# Swapping side chains on a minibinder for a LuxR-family response regulator

The target is a two-component transcriptional response regulator of the LuxR family, from Bacteroidota.

Target sequence: MKAILIDDEPDCIRLLVLQLKEHCPQVQIVGQYTSSEEGLHAIRTLQPDVVFLDIEMPEMNGFTLLEKLDEISFSLIFVTAYNEFALKAFRFSALDYLLKPLDTHELQEAVQKAEKHHRVDQRQIELLKMQLQGGHFPQKIAVPGQGGVVFVELKELVVCEADSNYTKLVLTNGKTYLLSKTLRDVQQVLEERNFLRVHRQYLINLDHIKSYHKGDNAYLLMSNDITVPVAKNQKERLVQKFGWL

Starting binder: SSDAEARRLARLLLRSLRYESVARRIGARLYQAMREKNPEVFELRVRQVPRAIRRHARDRRLAEQAVRLVRRMAARGNVRAARRVNEILQSL

Structure prediction before any mutation:
Amino acid sequence: MKAILIDDEPDCIRLLVLQLKEHCPQVQIVGQYTSSEEGLHAIRTLQPDVVFLDIEMPEMNGFTLLEKLDEISFSLIFVTAYNEFALKAFRFSALDYLLKPLDTHELQEAVQKAEKHHRVDQRQIELLKMQLQGGHFPQKIAVPGQGGVVFVELKELVVCEADSNYTKLVLTNGKTYLLSKTLRDVQQVLEERNFLRVHRQYLINLDHIKSYHKGDNAYLLMSNDITVPVAKNQKERLVQKFGWL
Amino acid sequence: SSDAEARRLARLLLRSLRYESVARRIGARLYQAMREKNPEVFELRVRQVPRAIRRHARDRRLAEQAVRLVRRMAARGNVRAARRVNEILQSL
Repeated sequence: MKAILIDDEPDCIRLLVLQLKEHCPQVQIVGQYTSSEEGLHAIRTLQPDVVFLDIEMPEMNGFTLLEKLDEISFSLIFVTAYNEFALKAFRFSALDYLLKPLDTHELQEAVQKAEKHHRVDQRQIELLKMQLQGGHFPQKIAVPGQGGVVFVELKELVVCEADSNYTKLVLTNGKTYLLSKTLRDVQQVLEERNFLRVHRQYLINLDHIKSYHKGDNAYLLMSNDITVPVAKNQKERLVQKFGWL
Repeated sequence: SSDAEARRLARLLLRSLRYESVARRIGARLYQAMREKNPEVFELRVRQVPRAIRRHARDRRLAEQAVRLVRRMAARGNVRAARRVNEILQSL
């Protein structure tokens, strides 16, 4: 699998090279570029199978580079210092990214996904660009759905339930989505968006709490009439988030 | 002791950074860096940690204290303290 690496920080490229050589032997690095213009030219001439692309580059950022391509015929992996909060809409989509500082396990997973040659929809890239530039799209998350990606509005998401290595999203309209992500993975995306893990099996939207029932077997009644148990050690975190309990 | 140093760094990360999830990620990456056997990879990973702290800082003064402690921990090869920082942050 031929790879091109594009990042204006040489030590980020060097770390990625060393990690790919040690942990991803199926990857053949055919080019390394600290200039987005040289990287763009190399994509056109070398026709890579996968591109590792930094978003924040001087003069021509990663999105501008992608706009200059007629189509994205390669697997795309963003490598970025953007915080998880800015990228959360796409954490569950087919669009892949790696956060700096680089993690070996996440790199291996991203490479394995890239081997399946997932197509990248230009609309997904445009929506990510709008979110990072402060557009009016930050209240949705992208999840796998029938025939592609579904955008779920966070205001419609009531509770996330653990189901072994899967997470079930339960919406206000009774619809559900099953993610091949652990509840901990989902928690990391949603914890800054008014969600709280109140039990090892439940992550809830604080905006959808109807009532809290104290006692030895404390529980929440949610807006969709689901009852959610509250673990004893999570009571203080719940009070901190509300400021009224 | 390594435990006292770890608790201090964990508190600095939680107070200086905008999000708890970022503090947890940084703690995990620091521990990964400190376990690295290849000296070049160790140096490259350790350099990314201060950059991430500064990039996500809400309080610059506390963030610089965290950076200095990370660099001291790395210079001493204090893997025990880095492991403990990660354990503290993951338990939240």

All structures and effects here come from computational predictions of the interface, not from measurements.

## Helix 3 and the loop before it

Q: How does predicted affinity change with R45V in the binder's helix 3?

A: It falls sharply. R45 lies against the target's L15 and hydrogen-bonds to Q19, T104 and the L102 backbone. Valine keeps only the L15 contact, and the binder's R29 and Q32 also lose their polar links to the target's D103. Those losses may contribute to the drop.

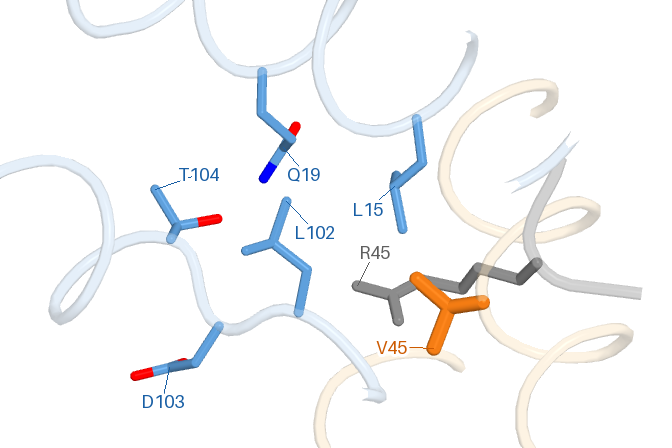
R45V beside target L15, Q19, L102, D103 and T104, with the old side chain gray, the new one orange and target residues blue. In every panel, a dashed line is a polar contact in that particular model; the text counts only contacts that most of the models share.

Q: What happens to binding if we introduce K37P in the preceding loop?

A: Predicted binding stays put. Neither lysine nor proline makes steady contact with the target, and the loop seems to accept the more rigid residue.

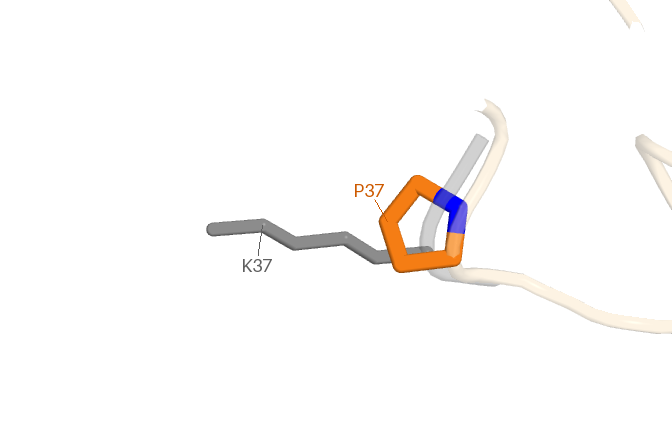
K37P, with no target residue close enough to draw.

Q: Would the binder bind better or worse after R45T?

A: Neither, it is predicted to be similar. Threonine gives up the arginine's hydrogen bonds and only grazes the target's L15, which the binder's Q48 now touches. Valine is about the same size, so lost hydrogen bonds alone cannot explain its drop. The contacts leave the difference unresolved.

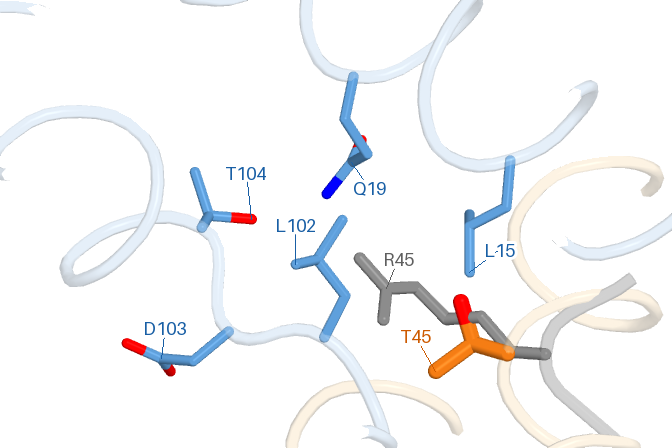
R45T beside target L15, Q19, L102, D103 and T104.

## Helices 1 and 5

Q: What's the likely effect of A10V in helix 1?

A: A gain in binding is predicted. Neither residue contacts the target steadily. Elsewhere, the binder's Y19 gains a hydrogen bond to the target's E192, while the binder's R24 loses its salt bridge to E191. That exchange offers no clear explanation, but this variant becomes the running best.

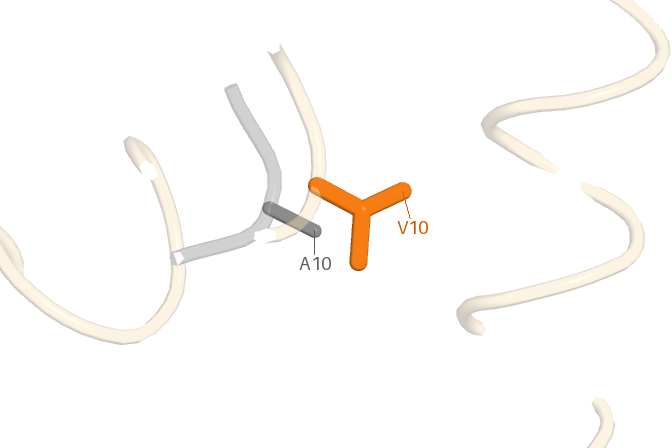
A10V, with no target residue near enough to show.

Q: How does predicted affinity respond to S91A in helix 5?

A: It holds steady. The serine has no lasting target contact, so removing its hydroxyl appears to cost nothing. The running best keeps S91.

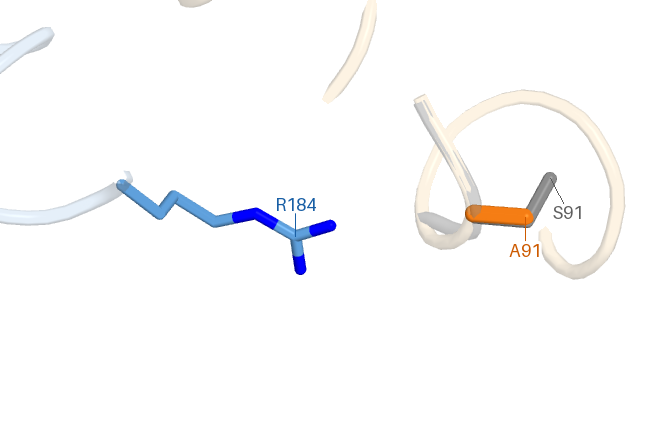
S91A near target R184.

## Helix 3 and the surface around the target's L15

Q: What happens to binding with E40D and R47N together?

A: Predicted binding decreases. The shorter D40 keeps the salt bridge to the target's R14 but no longer rests on L18. Neutral N47 loses the arginine's salt bridge to the target's D11. Reach and charge may both matter, though the pair cannot tell us which matters more.

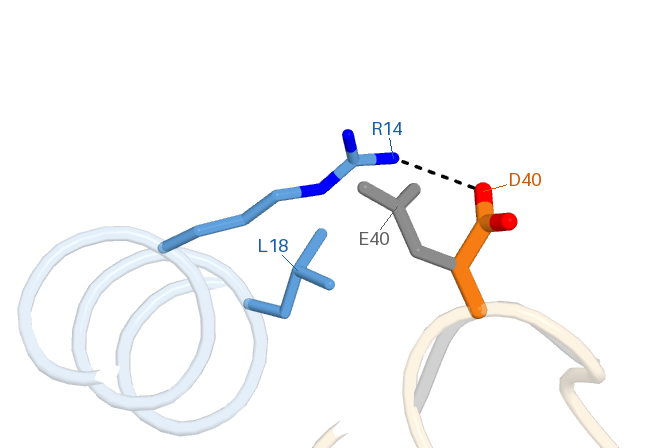
E40D beside target R14 and L18.

Q: Would binding be better or worse after R45Y?

A: Worse, the prediction suggests. Tyrosine retains the contacts with target L15, Q19 and L102 and adds P101, but misses T104. The binder's Q48 and H56 also lose hydrogen bonds to the target backbone, so the ring may unsettle its neighbours. R45 stays.

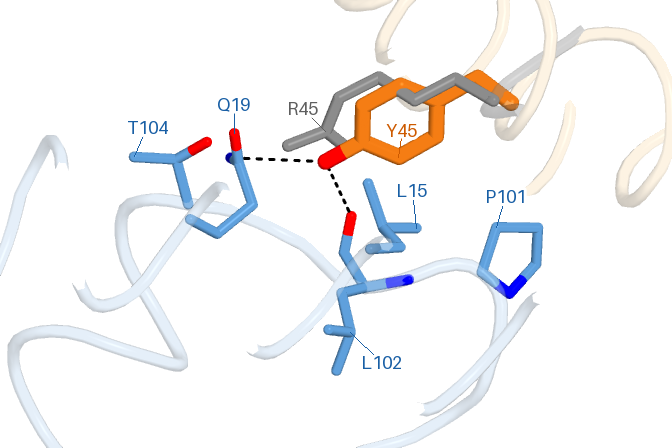
R45Y among target L15, Q19, P101, L102 and T104.

Q: What's the likely effect of Q48M with A52E?

A: A gain in predicted binding. Q48 touches the target's P101 and hydrogen-bonds to the L102 backbone. Methionine trades that bond for broader packing across D11, C12, L15 and P101, a largely nonpolar patch that plausibly suits it. E52 keeps the alanine's P101 contact and also reaches the target's K100, while the binder's R55 gains a salt bridge to E9. The two swaps share the credit and both join the running best.

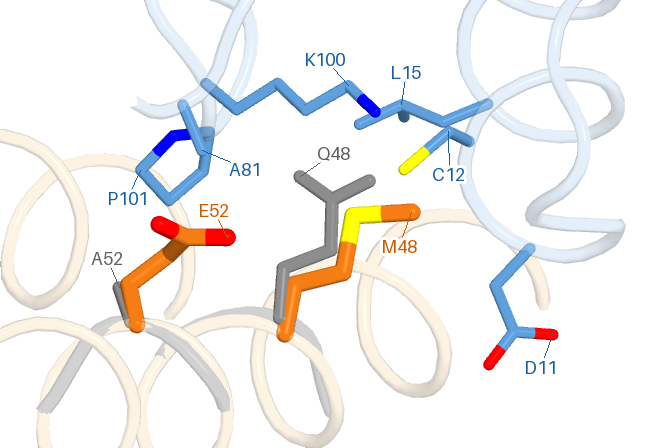
Q48M and A52E with target D11, C12, L15, A81, K100 and P101.

## Where helices 2 and 3 meet the target

Q: How does predicted affinity change with R25H and L44H?

A: It drops steeply, and the model cannot place the binder with confidence. In the running best, R25 hydrogen-bonds to the backbone of target A81 and K100 and lies on L99, while L44 nestles against target D11, R14 and L15. Histidine lacks arginine's reach and is more polar than leucine, so either swap could be responsible.

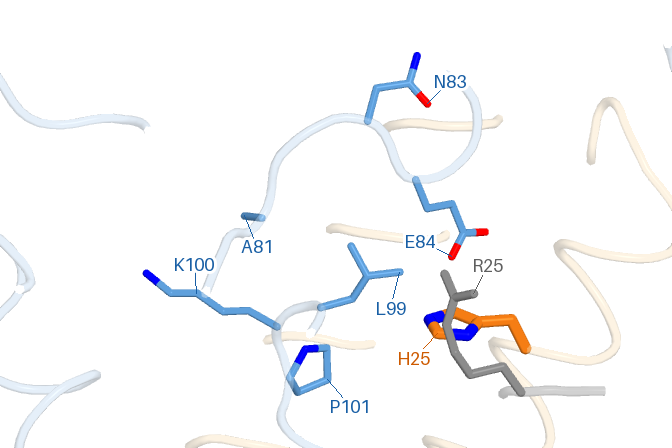
R25H near target A81, N83, E84, L99, K100 and P101.

Q: What happens to binding if R24T and R51E go in together?

A: Predicted binding decreases greatly. T24 drops the arginine's contact with the target's R184, removing a like-charge pairing along with some packing. R51 forms salt bridges with the target's E9 and D11, whereas E51 puts a negative charge beside E9. That reversal is the more obvious suspect, but it is not tested alone.

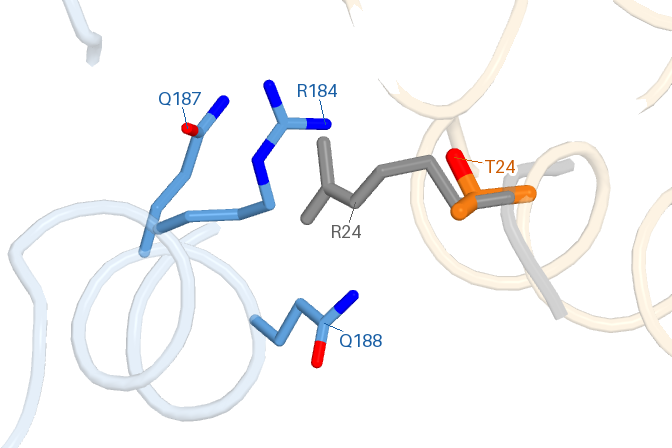
R24T near target R184, Q187 and Q188.

Q: Would the binder bind better or worse after M48L?

A: Better, according to the prediction. Leucine stays against the target's D11 and L15 but lets go of C12 and P101. Since it touches less, the gain may come from a less flexible side chain fitting well beside L15. L48 enters the running best.

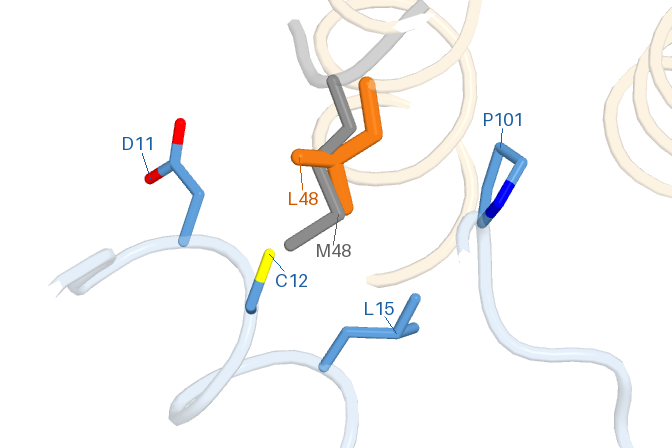
M48L beside target D11, C12, L15 and P101.

## The binder's first loop and its neighbours

Q: What's the likely effect of Y19H with S21Y?

A: No real change in binding is expected. In the loop, H19 keeps the tyrosine's contact with target E192 but loses E191. In helix 2, Y21 replaces the serine's hydrogen bonds to target N83 and E191 with packing on E84, F85, E191 and E192. Gains and losses may cancel, and neither swap is kept.

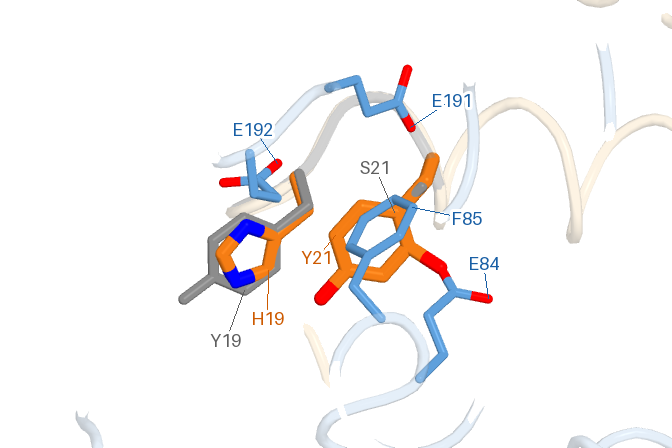
Y19H and S21Y with target E84, F85, E191 and E192.

Q: What does R15H in helix 1 do to predicted affinity?

A: It holds level. The arginine's salt bridge to the target's E236 disappears, and histidine finds no steady partner. That bridge seems to contribute little.

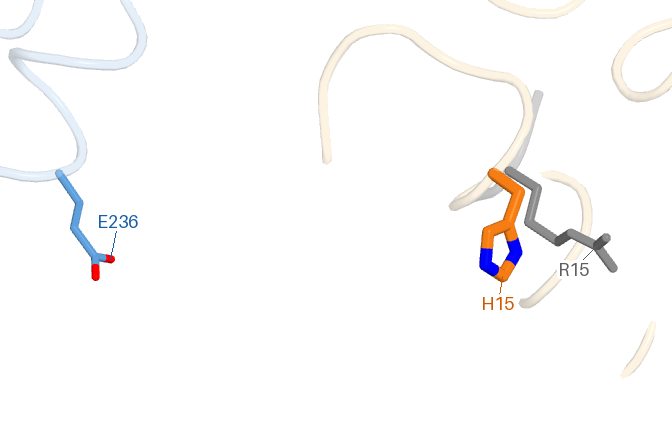
R15H near target E236.

Q: What happens to binding with Y19R and L48N?

A: Predicted binding weakens dramatically, and no reliable bound arrangement emerges. Y19 had rested on the target's E191 and E192, and L48 on D11 and L15. Arginine removes the aromatic ring, while asparagine brings a short polar group to a site that seems to prefer nonpolar ones. Their effects cannot be separated.

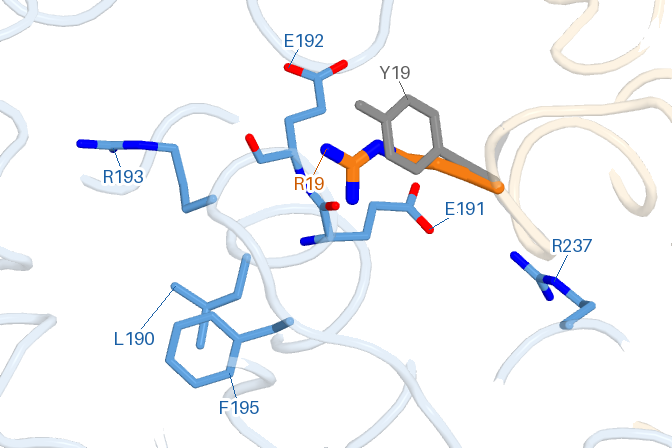
Y19R, overlaid on the earlier pose, near target L190, E191, E192, R193, F195 and R237.

Q: Would binding be better or worse after R15Y and Q32S?

A: Neither, the predicted binding is much the same. Y15 turns the salt bridge with target E236 into a hydrogen bond and leans on Q240. In helix 2, the short S32 loses the glutamine's hydrogen bond and packing with target D103. The swaps may offset each other, or both may be minor.

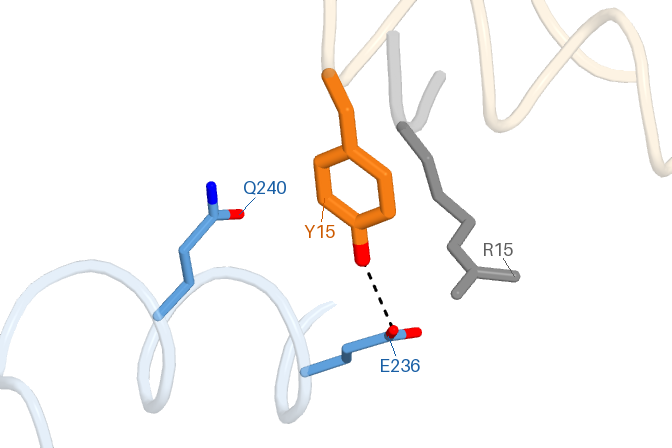
R15Y beside target E236 and Q240.

## Helix 3 at the target's K100 and P101

Q: What's the likely effect of E52V?

A: Little change in predicted binding. Valine touches the target's K100 and P101 just as glutamate does, which suggests that the negative charge is dispensable. The binder's R55 loses its salt bridge to the target's E9, but also its like-charge encounter with K100. The running best keeps E52.

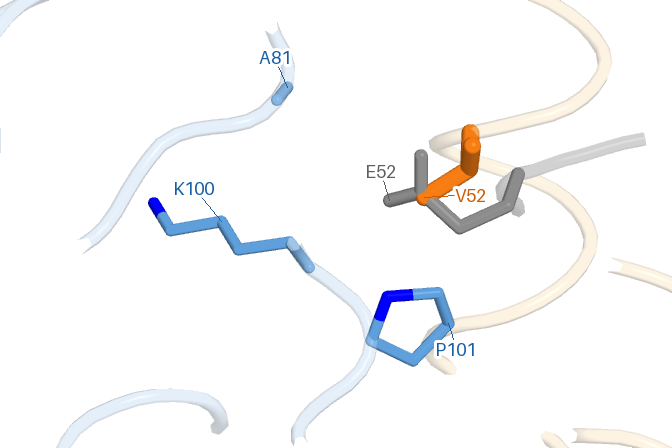
E52V with target A81, K100 and P101.

## What this target wants

The best design overall carries A10V, Q48L (by way of methionine) and A52E, and it is predicted to bind far better than the starting binder.

Final binder: SSDAEARRLVRLLLRSLRYESVARRIGARLYQAMREKNPEVFELRVRLVPREIRRHARDRRLAEQAVRLVRRMAARGNVRAARRVNEILQSL

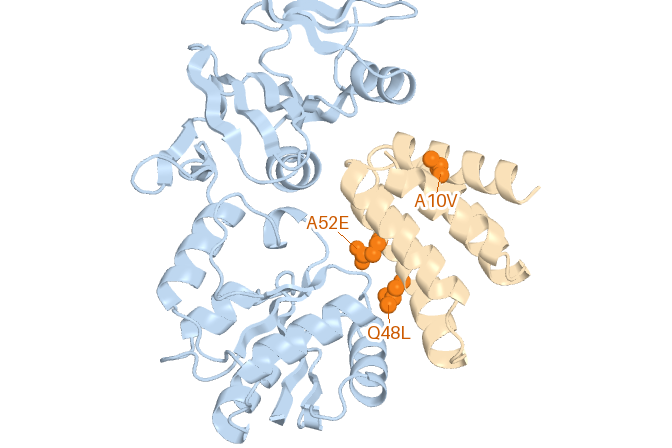
The final complex, with the target pale blue, the binder pale orange and the side chains that differ from the start as orange spheres.

The predictions favor nonpolar side chains against the target's L15, with leucine at binder position 48 the best supported and L44 alongside it. Around them, they favor complementary charges: the binder's R47 and R51 facing the target's acidic D11 and E9, and E40 facing R14. They also favor keeping R25, which reaches the target backbone at A81 and K100. The evidence for these flanking positions and for L44 comes only from paired swaps.

At binder position 45, arginine or threonine fares better than valine or tyrosine. Position 52 accepts glutamate or valine against the target's K100 and P101. V10 helps for reasons the contacts do not reveal, while binder positions 15, 37 and 91 tolerate the swaps tried.

The predictions argue against short polar side chains at 48, histidines at 25 and 44, trimming 40 and 47 together, and a negative charge at 51 facing the target's acidic patch.